The starting design is an antibody Fv directed at EthD, an ethyl tert-butyl ether degradation protein from Pseudomonadota. It sits across the target's helices and strands, reaching them through CDR-H2, H3, L1 and L3. Every structure here is predicted, and every binding outcome is inferred from those models without any measurement.

Target: MHCLTVLYPPPDDPARFKDYYVKIHVPLAKQLPGLGSCAYGFPAPLGPGDAPFCVFTALFDSAEAMGQALQSEIGAKVAADVPNYSPKGAQLMHYAVEG

Starting design: VH: QVQLVQSGAEVKKPGSSVKVSCKASGGTLINHVVGWVRQAPGQGLEWVGSVEVLYGITNYARKFQGRVTITADKSSNIAYMELTSLRFEDTAVYYCARLEFSFNYDGYGSDRLYILVWGQGTTVTVSS VL: QSALTQPPSASGSPGQSVTISCTGTYNKTERYDPDSWYQQHAGKVPKLMIFEVSKRPSGVPDRFSGSKSGNTASLTVSGLQAEDEADYYCSSDNLFIPYLVFGGGTKLTVL

A model of the two together, with the target as the first chain:
């Protein structure tokens, strides 16, 4: 199992971000080839540090499967769509699921 | 400071293959992406592809898909680029690079990729 | 066509300022947002001059500056010196994959 995680910075217009992300972006992202389960949320900080505005997680069978998905035609469309709702960008990371 | 040292110049015939090595010293490759950039004589910089060393994830420019294989040996701190079915147009200097991420952990903005450390370049000449 | 478009040449006299532009392609499947600049003297390895639009690595003079408006990044070289004569390349990454693209390069001539 391999996990992709995307963190989004606070947008200038949170309501617009949420509306576009939920209605437009997430349905596109769910078309990623080889995508297993995925989820997203809008964190609140638990401690004194800042939290990202939005977190997306997705599971793939392997690092190779994730790489192929991100390099696919759908992957390219998902990447190109990010500036439409998050002009400040996104932070991406991935890891092998342990434990 | 990290230094990248590449293997020596190669002269190859059309249709053959070349494998260029890139060894890091003064730092490691394991938590980094190694990229390859080429420059034909009198031409600009052209991206070939990369490998994310820890997980072996590769990304190849469309132009090279099917002819290039980029690998890394985590234990020896060496990355490799192999280009097959060589053509005259593949005559170029091939650079390896350790990609850096401009990581802003506190800001959650986009990570951007850039090259701070380049190898010295390996001249590959394809001639009959 | 290049994903990043630069003018093929630029020039200025010593002590003047020159600005080199770099415009990224934007469509439904490709979105290139240039943010880095490399200097290359003839026969030399490229050198990073600007990253994250406007940041300079250690050792790069402050007369090199970067800015961005929309999909267009700009490199400005002020107080031109003869040693600034070189080729300059902008670059952009792809958000999801560790992949760089380069502009076609701009040959800067100091008159």
């Amino acid at each position: 199992m391999h996990c992709l995680t995307v963190l989004y910075p606070p947008p200038d217009d949170p309501a617009r971000f949420k509306d576009y992300y939920v209605k437009i972006h997430v349905p596109l992202a769910k078309q990623l080839p080889g995508l297993g389960s995925c989820a997203y949320g809008f964190p609140a900080p638990l401690g004194p540090g800042d939290a990202p505005f939005c977190v997306f997680t997705a599971l793939f069978d392997s690092a190779e499967a994730m790489g192929q998905a991100l390099q696919s035609e759908i992957g390219a469309k998902v990447a190109a769509d990010v500036p439409n709702y998050s002009p400040k960008g996104a932070q991406l990371m991935h890891y092998a699921v342990e434990g | 400071q990290v230094q990248l040292v590449q293997s020596g110049a190669e002269v190859k015939k059309p249709g053959s293959s070349v494998k260029v090595s890139c060894k890091a010293s003064g730092g490691t490759l394991i938590n980094h992406v190694v990229g390859w950039v080429r420059q034909a004589p009198g031409q600009g910089l052209e991206w070939v592809g990369s490998v994310e060393v820890l997980y072996g994830i590769t990304n190849y420019a469309r132009k090279f898909q099917g002819r290039v294989t980029i690998t890394a040996d985590k234990s020896s701190n060496i990355a490799y680029m192999e280009l097959t079915s060589l053509r005259f147009e593949d005559t170029a200097v091939y650079y390896c690079a350790r990609l850096e991420f401009s990581f802003n952990y506190d800001g959650y903005g986009s990570d951007r990729l850039y090259i701070l450390v380049w190898g010295q370049g390996t001249t590959v000449t394809v001639s009959s | 066509q290049s994903a990043l478009t630069q003018p093929p040449s630029a020039s200025g006299s010593p002590g003047q300022s020159v600005t080199i532009s770099c415009t990224g392609t934007y469509n439904k499947t490709e979105r290139y947002d240039p943010d880095s600049w490399y200097q290359q003297h003839a026969g030399k390895v490229p050198k990073l001059m600007i990253f994250e639009v406007s940041k300079r690595p250690s050792g790069v003079p402050d007369r090199f500056s970067g800015s961005k408006s929309g999909n267009t990044a700009s490199l400005t070289v002020s107080g031109l010196q003869a040693e600034d004569e070189a080729d300059y390349y902008c670059s952009s990454d792809n958000l999801f994959i560790p992949y760089l693209v380069f502009g076609g390069g701009t040959k800067l001539t100091v008159l």

Residues are numbered sequentially along each chain, and binder residues are marked VH or VL. In CDR-H2, VH Tyr55 lies against target His2, Ala63 and the strand from His94 to Ala96, while VH Thr58 and Asn59 hydrogen-bond to target Gln71. In CDR-H3, VH Phe103 rests on target Gln91. VL Arg31 of CDR-L1 meets the target helix around Ala80, and VL Leu95, Phe96 and Ile97 of CDR-L3 cover a largely hydrophobic patch. Each mutant is compared with the template, the best design so far.

The first mutant combines VH G107P with VL R31K and is strongly disfavored by the calculation. In the template, VH Gly107 only grazes target Pro9, whereas VL Arg31 packs against target Ala80 and Pro83 and hydrogen-bonds to Asn84 and the Ala80 backbone. The mutant cannot be placed reliably. Proline may restrict CDR-H3, and lysine lacks arginine's broad guanidinium group, but their effects cannot be separated.

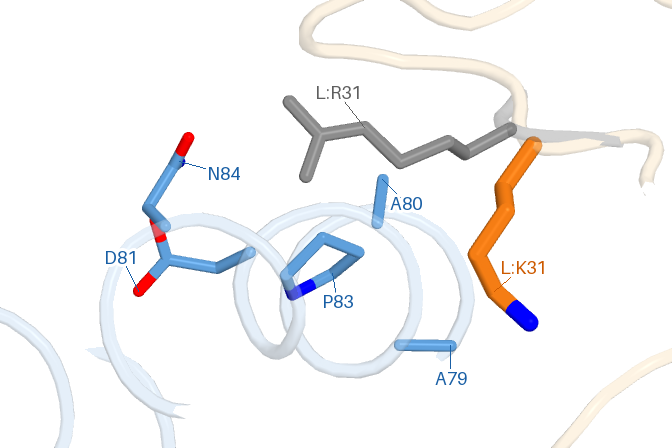
VL R31K near target Ala80, Pro83 and Asn84, with the old side chain in gray, the new one in orange and target residues in blue. Throughout, dashed lines are the polar contacts of just the one model drawn; the description keeps to bonds found in a majority of the models.

With VH Y55T, the Fv is predicted to bind much more weakly. The tyrosine spans target His2, Ala63, His94 and Tyr95 and hydrogen-bonds to the Ala96 backbone. Threonine also has a hydroxyl but is probably too short to bridge this surface, and no dependable binding pose emerges.

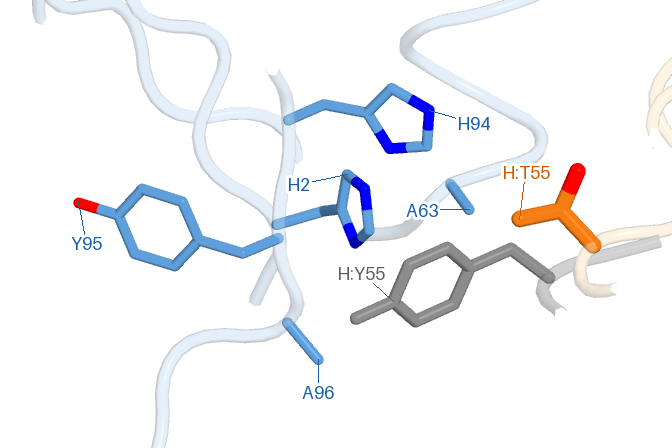
VH Y55T with target His2, Ala63, His94, Tyr95 and Ala96.

Pairing VL E30V with VL F96I makes the modelled interface deteriorate sharply. VL Glu30 merely brushes target Ala80, but VL Phe96 covers target Leu70, Val78, Ala79, Val82 and Leu92. Losing that broad ring is the likelier cause, although the mutations come together and the mutant's placement is uncertain.

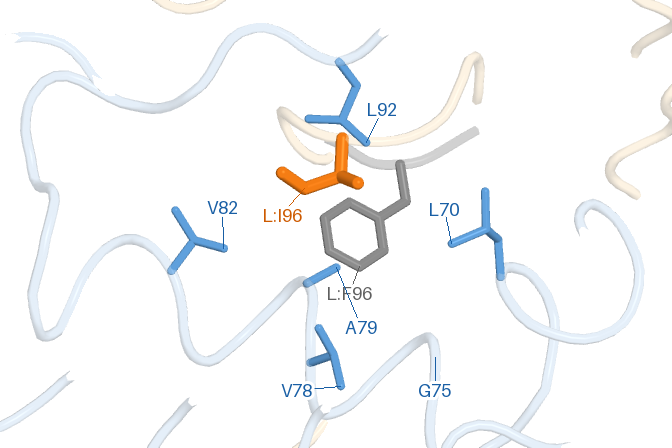
VL F96I among target Leu70, Val78, Ala79, Val82 and Leu92.

A mutant carrying VH Y108F, VL K28D and VL D93H is predicted to bind more tightly. VH Tyr108 has no consistent contact, whereas phenylalanine packs against target Leu7, Pro9, Asp50, Ala51 and Pro52, and its backbone hydrogen-bonds to that of Gln91. VL Asp28 stays peripheral, though its negative charge may suit nearby target Lys77, and VL position 93 has no regular contact before or after. The bond from VH Asn59 to target Gln71 is lost. The new packing is suggestive, but no single mutation can take the credit. All three enter the template.

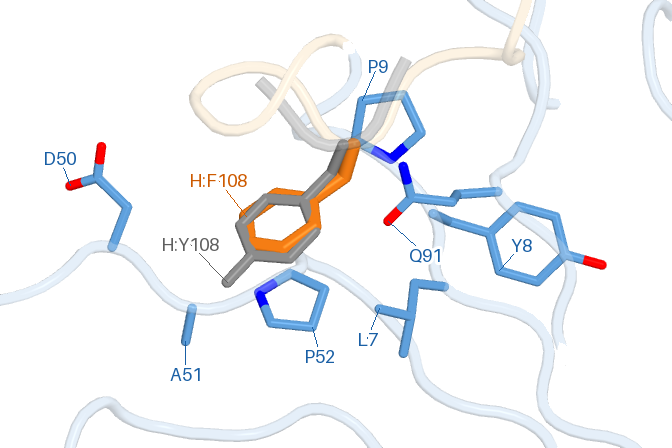
VH Y108F beside target Leu7, Pro9, Asp50, Ala51, Pro52 and Gln91.

When VH T58I, VH S110E and VL N27L are introduced, the modelled interaction gets weaker. VH Ile58 keeps the bond to target Gln71, which uses the binder's backbone. VH Glu110, however, gives up serine's hydrogen bonds to the backbone of target Lys88 and Ala90. CDR-L1 loosens too: VL position 27 loses its faint contact with target Ala80, and VL Thr29 and Arg31 stop packing against target Lys77 and Ala80, respectively. Either loop could be responsible.

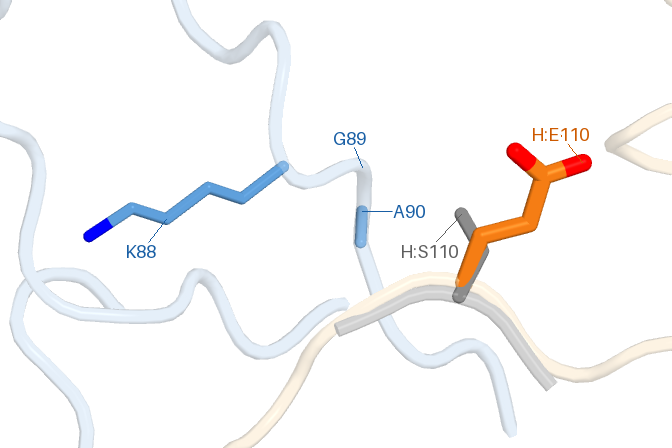
VH S110E next to target Lys88, Gly89 and Ala90.

VH G107A leaves the modelled interface about as good as before. Alanine, like glycine, only skims target Pro9 and Pro10, so the added methyl seems tolerated but finds nothing useful to do. The template keeps glycine.

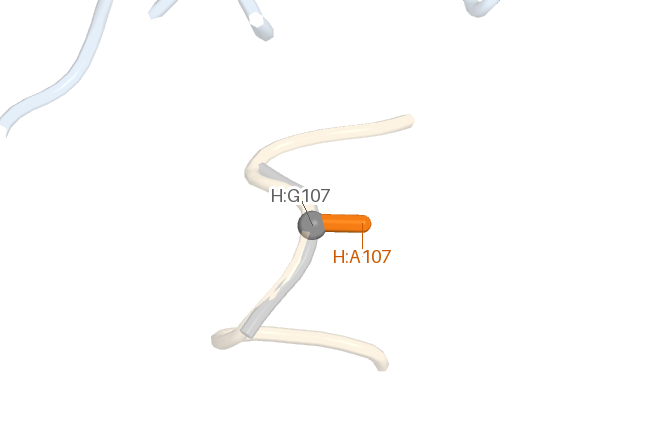
VH G107A, with no target residue close enough to be drawn.

VH Y55L is heavily disfavored by the calculation. Tyrosine's packing and its bond to target Ala96 give way to a complex with no trustworthy pose. Together with the threonine result, this suggests that neither a hydroxyl nor hydrophobicity suffices without the ring's reach and flat shape.

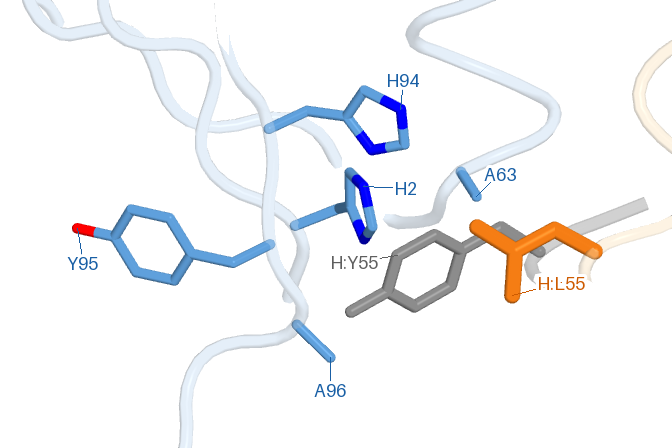
VH Y55L facing target His2, Ala63, His94, Tyr95 and Ala96.

After VH E52M, the modelled interaction gets far weaker. Glutamate hydrogen-bonds to target His94, and with methionine the Fv finds no convincing position. Methionine is similar in length but lacks the carboxylate, so a polar partner for this histidine may matter.

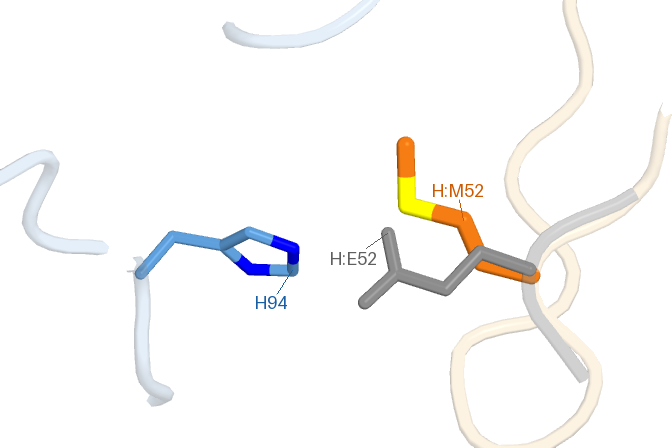
VH E52M, laid onto the template's pose, beside target His94.

Combining VH F108Y with VH S110N leaves predicted binding essentially unchanged. The restored tyrosine packs against target Leu7, Pro9 and Pro52, without phenylalanine's contacts to Asp50, Ala51 and Gln91. VH Asn110 keeps the bond to target Ala90 and trades the Lys88 bond for packing against Gly89. Either ring may therefore serve at VH 108, unless the mutations offset each other. Neither is adopted.

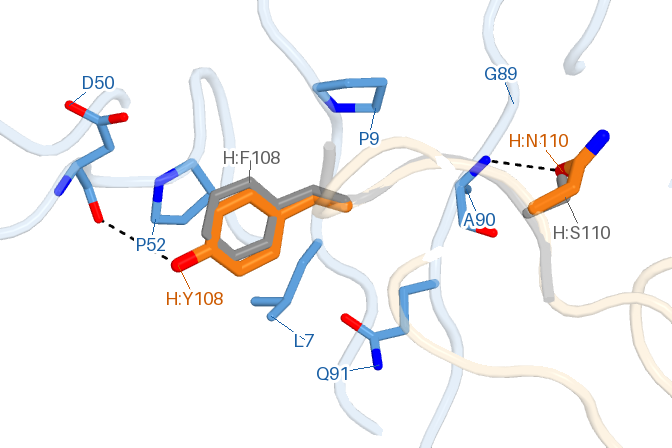
VH F108Y and VH S110N with target Leu7, Pro9, Pro52, Gly89 and Ala90.

The mutant with VH S110R and VL R31G is predicted to bind more weakly. VH Arg110 retains the backbone bond to target Lys88 but loses the one to Ala90. VL Gly31, lacking a side chain, forfeits the contacts with target Ala80, Pro83 and Asn84. Both losses plausibly contribute.

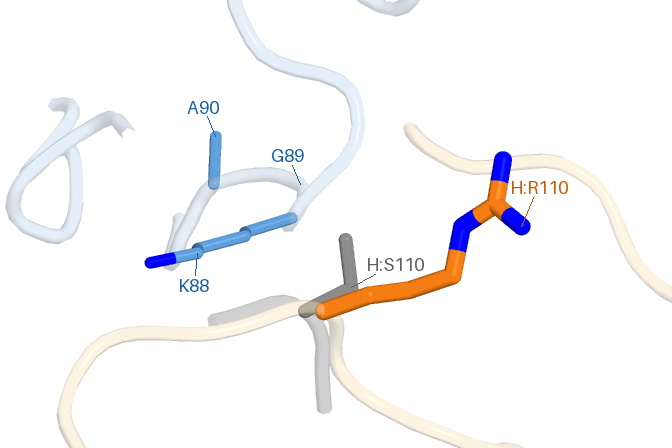
VH S110R alongside target Lys88, Gly89 and Ala90.

With VH D111N, the modelled interface improves. Aspartate lightly touches target Ala90 and Gln91, and asparagine adds only a glancing contact with Leu92, so the contacts explain little. A neutral amide may be easier than a carboxylate to shield from water here. VH Asn111 joins the template.

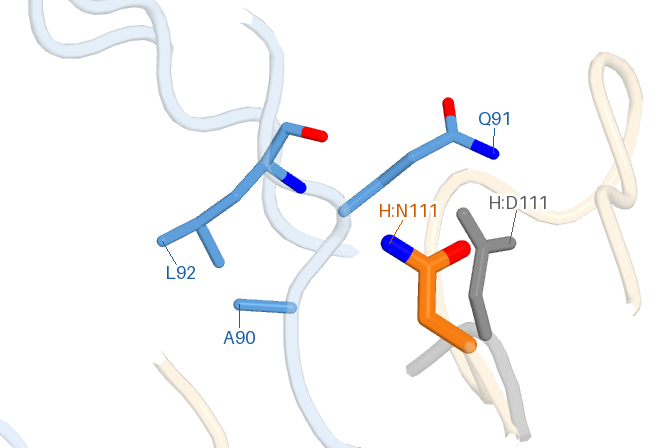
VH D111N near target Ala90, Gln91 and Leu92.

The calculation is indifferent to one pairing of CDR-L1 mutations, VL T29L with VL R31F. VL Leu29 stays against target Lys77 but leaves Ala76. VL Phe31 packs against target Pro83 without arginine's hydrogen bonds, and VL Leu95 loses its packing with target Leu92. The contacts do not explain why these losses cost so little, but arginine appears replaceable in this setting. The template stays as it is.

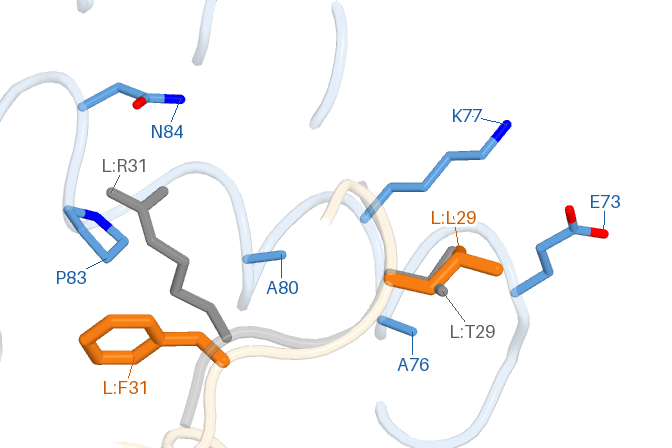
VL T29L and VL R31F with target Ala76, Lys77, Ala80, Pro83 and Asn84.

VH L99M, VH N104L and VL T29I together make the modelled interface deteriorate. VH position 99 has no lasting target contact in either form. VH Leu104 loses the backbone bond that Asn104 makes to target Gln91, perhaps through a shift in the loop. VL Ile29 only grazes target Ala76 and Ala80, whereas threonine packs against Ala76 and Lys77. Any of the three could contribute.

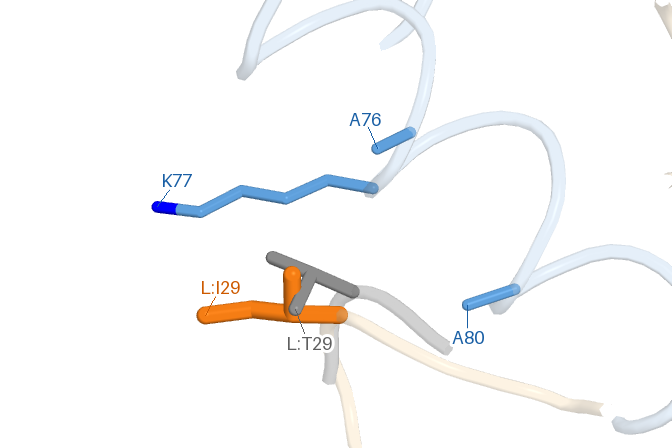
VL T29I beside target Ala76, Lys77 and Ala80.

VH I57L makes no appreciable difference to predicted binding. Both isomers rest on target Ala63, which seems insensitive to where the side chain branches. The template retains isoleucine.

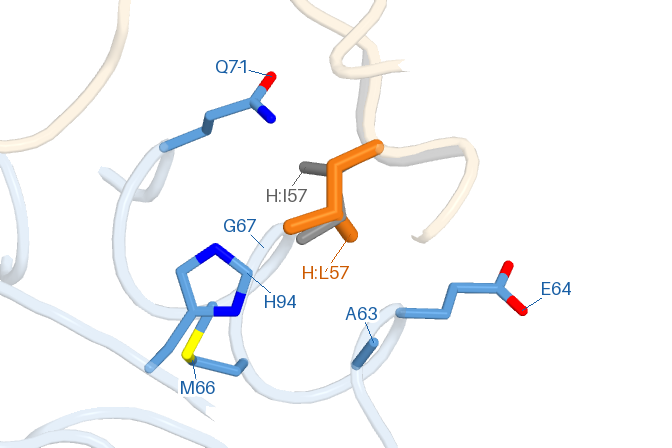
VH I57L near target Ala63, Met66, Gly67 and His94.

The same VH I57L, now with VL N94K, is favored by the calculation. VH Leu57 again rests on target Ala63. VL Lys94 loses asparagine's light touch on target Ala79, and VL Ile97 no longer packs against target Leu70. Since VH I57L alone is neutral, the gain points to VL N94K, at least alongside the leucine, though the contacts offer no reason for it. Both mutations are kept.

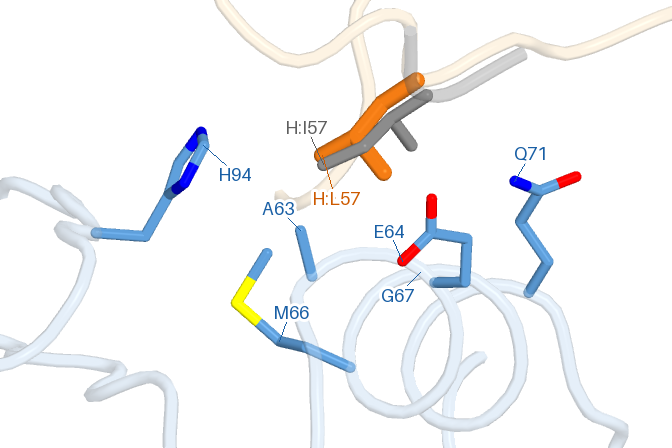
VH I57L with target Ala63, Glu64, Gly67 and Gln71.

This mutant is the best design overall and is predicted to bind much more tightly than the start, with a confidently modelled interface. It carries VH I57L, Y108F and D111N, and VL K28D, D93H and N94K.

Final design: VH: QVQLVQSGAEVKKPGSSVKVSCKASGGTLINHVVGWVRQAPGQGLEWVGSVEVLYGLTNYARKFQGRVTITADKSSNIAYMELTSLRFEDTAVYYCARLEFSFNYDGFGSNRLYILVWGQGTTVTVSS VL: QSALTQPPSASGSPGQSVTISCTGTYNDTERYDPDSWYQQHAGKVPKLMIFEVSKRPSGVPDRFSGSKSGNTASLTVSGLQAEDEADYYCSSHKLFIPYLVFGGGTKLTVL

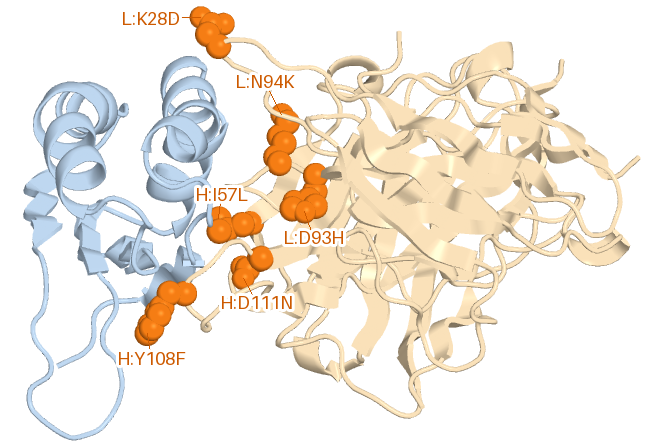
The whole final complex, with the target in pale blue, the binder in pale orange and side chains that differ from the start as orange spheres.

Against this target, the predictions favor aromatic side chains on three surfaces: tyrosine at VH 55 by target His2, Ala63 and His94; phenylalanine, or possibly tyrosine, at VH 108 over target Leu7, Pro9 and Pro52; and probably phenylalanine at VL 96 on target Val78, Ala79, Val82 and Leu92. They also favor keeping VH Glu52, although its bond to target His94 is not among the final model's contacts.

Around these anchors, the favored designs have a small polar residue at VH 110 along the backbone of target Lys88 to Ala90, neutral asparagine at VH 111, leucine or isoleucine at VH 57, and a side chain at VL 31 that can cover target Pro83, as arginine and phenylalanine do. VL Lys94 is favored without any steady contact. The clearest things to avoid are smaller, nonaromatic residues at VH 55 and methionine at VH 52. Proline at VH 107, long charged residues at VH 110, lysine or glycine at VL 31 and isoleucine at VL 96 also warrant caution, though each is seen only in combination with other mutations.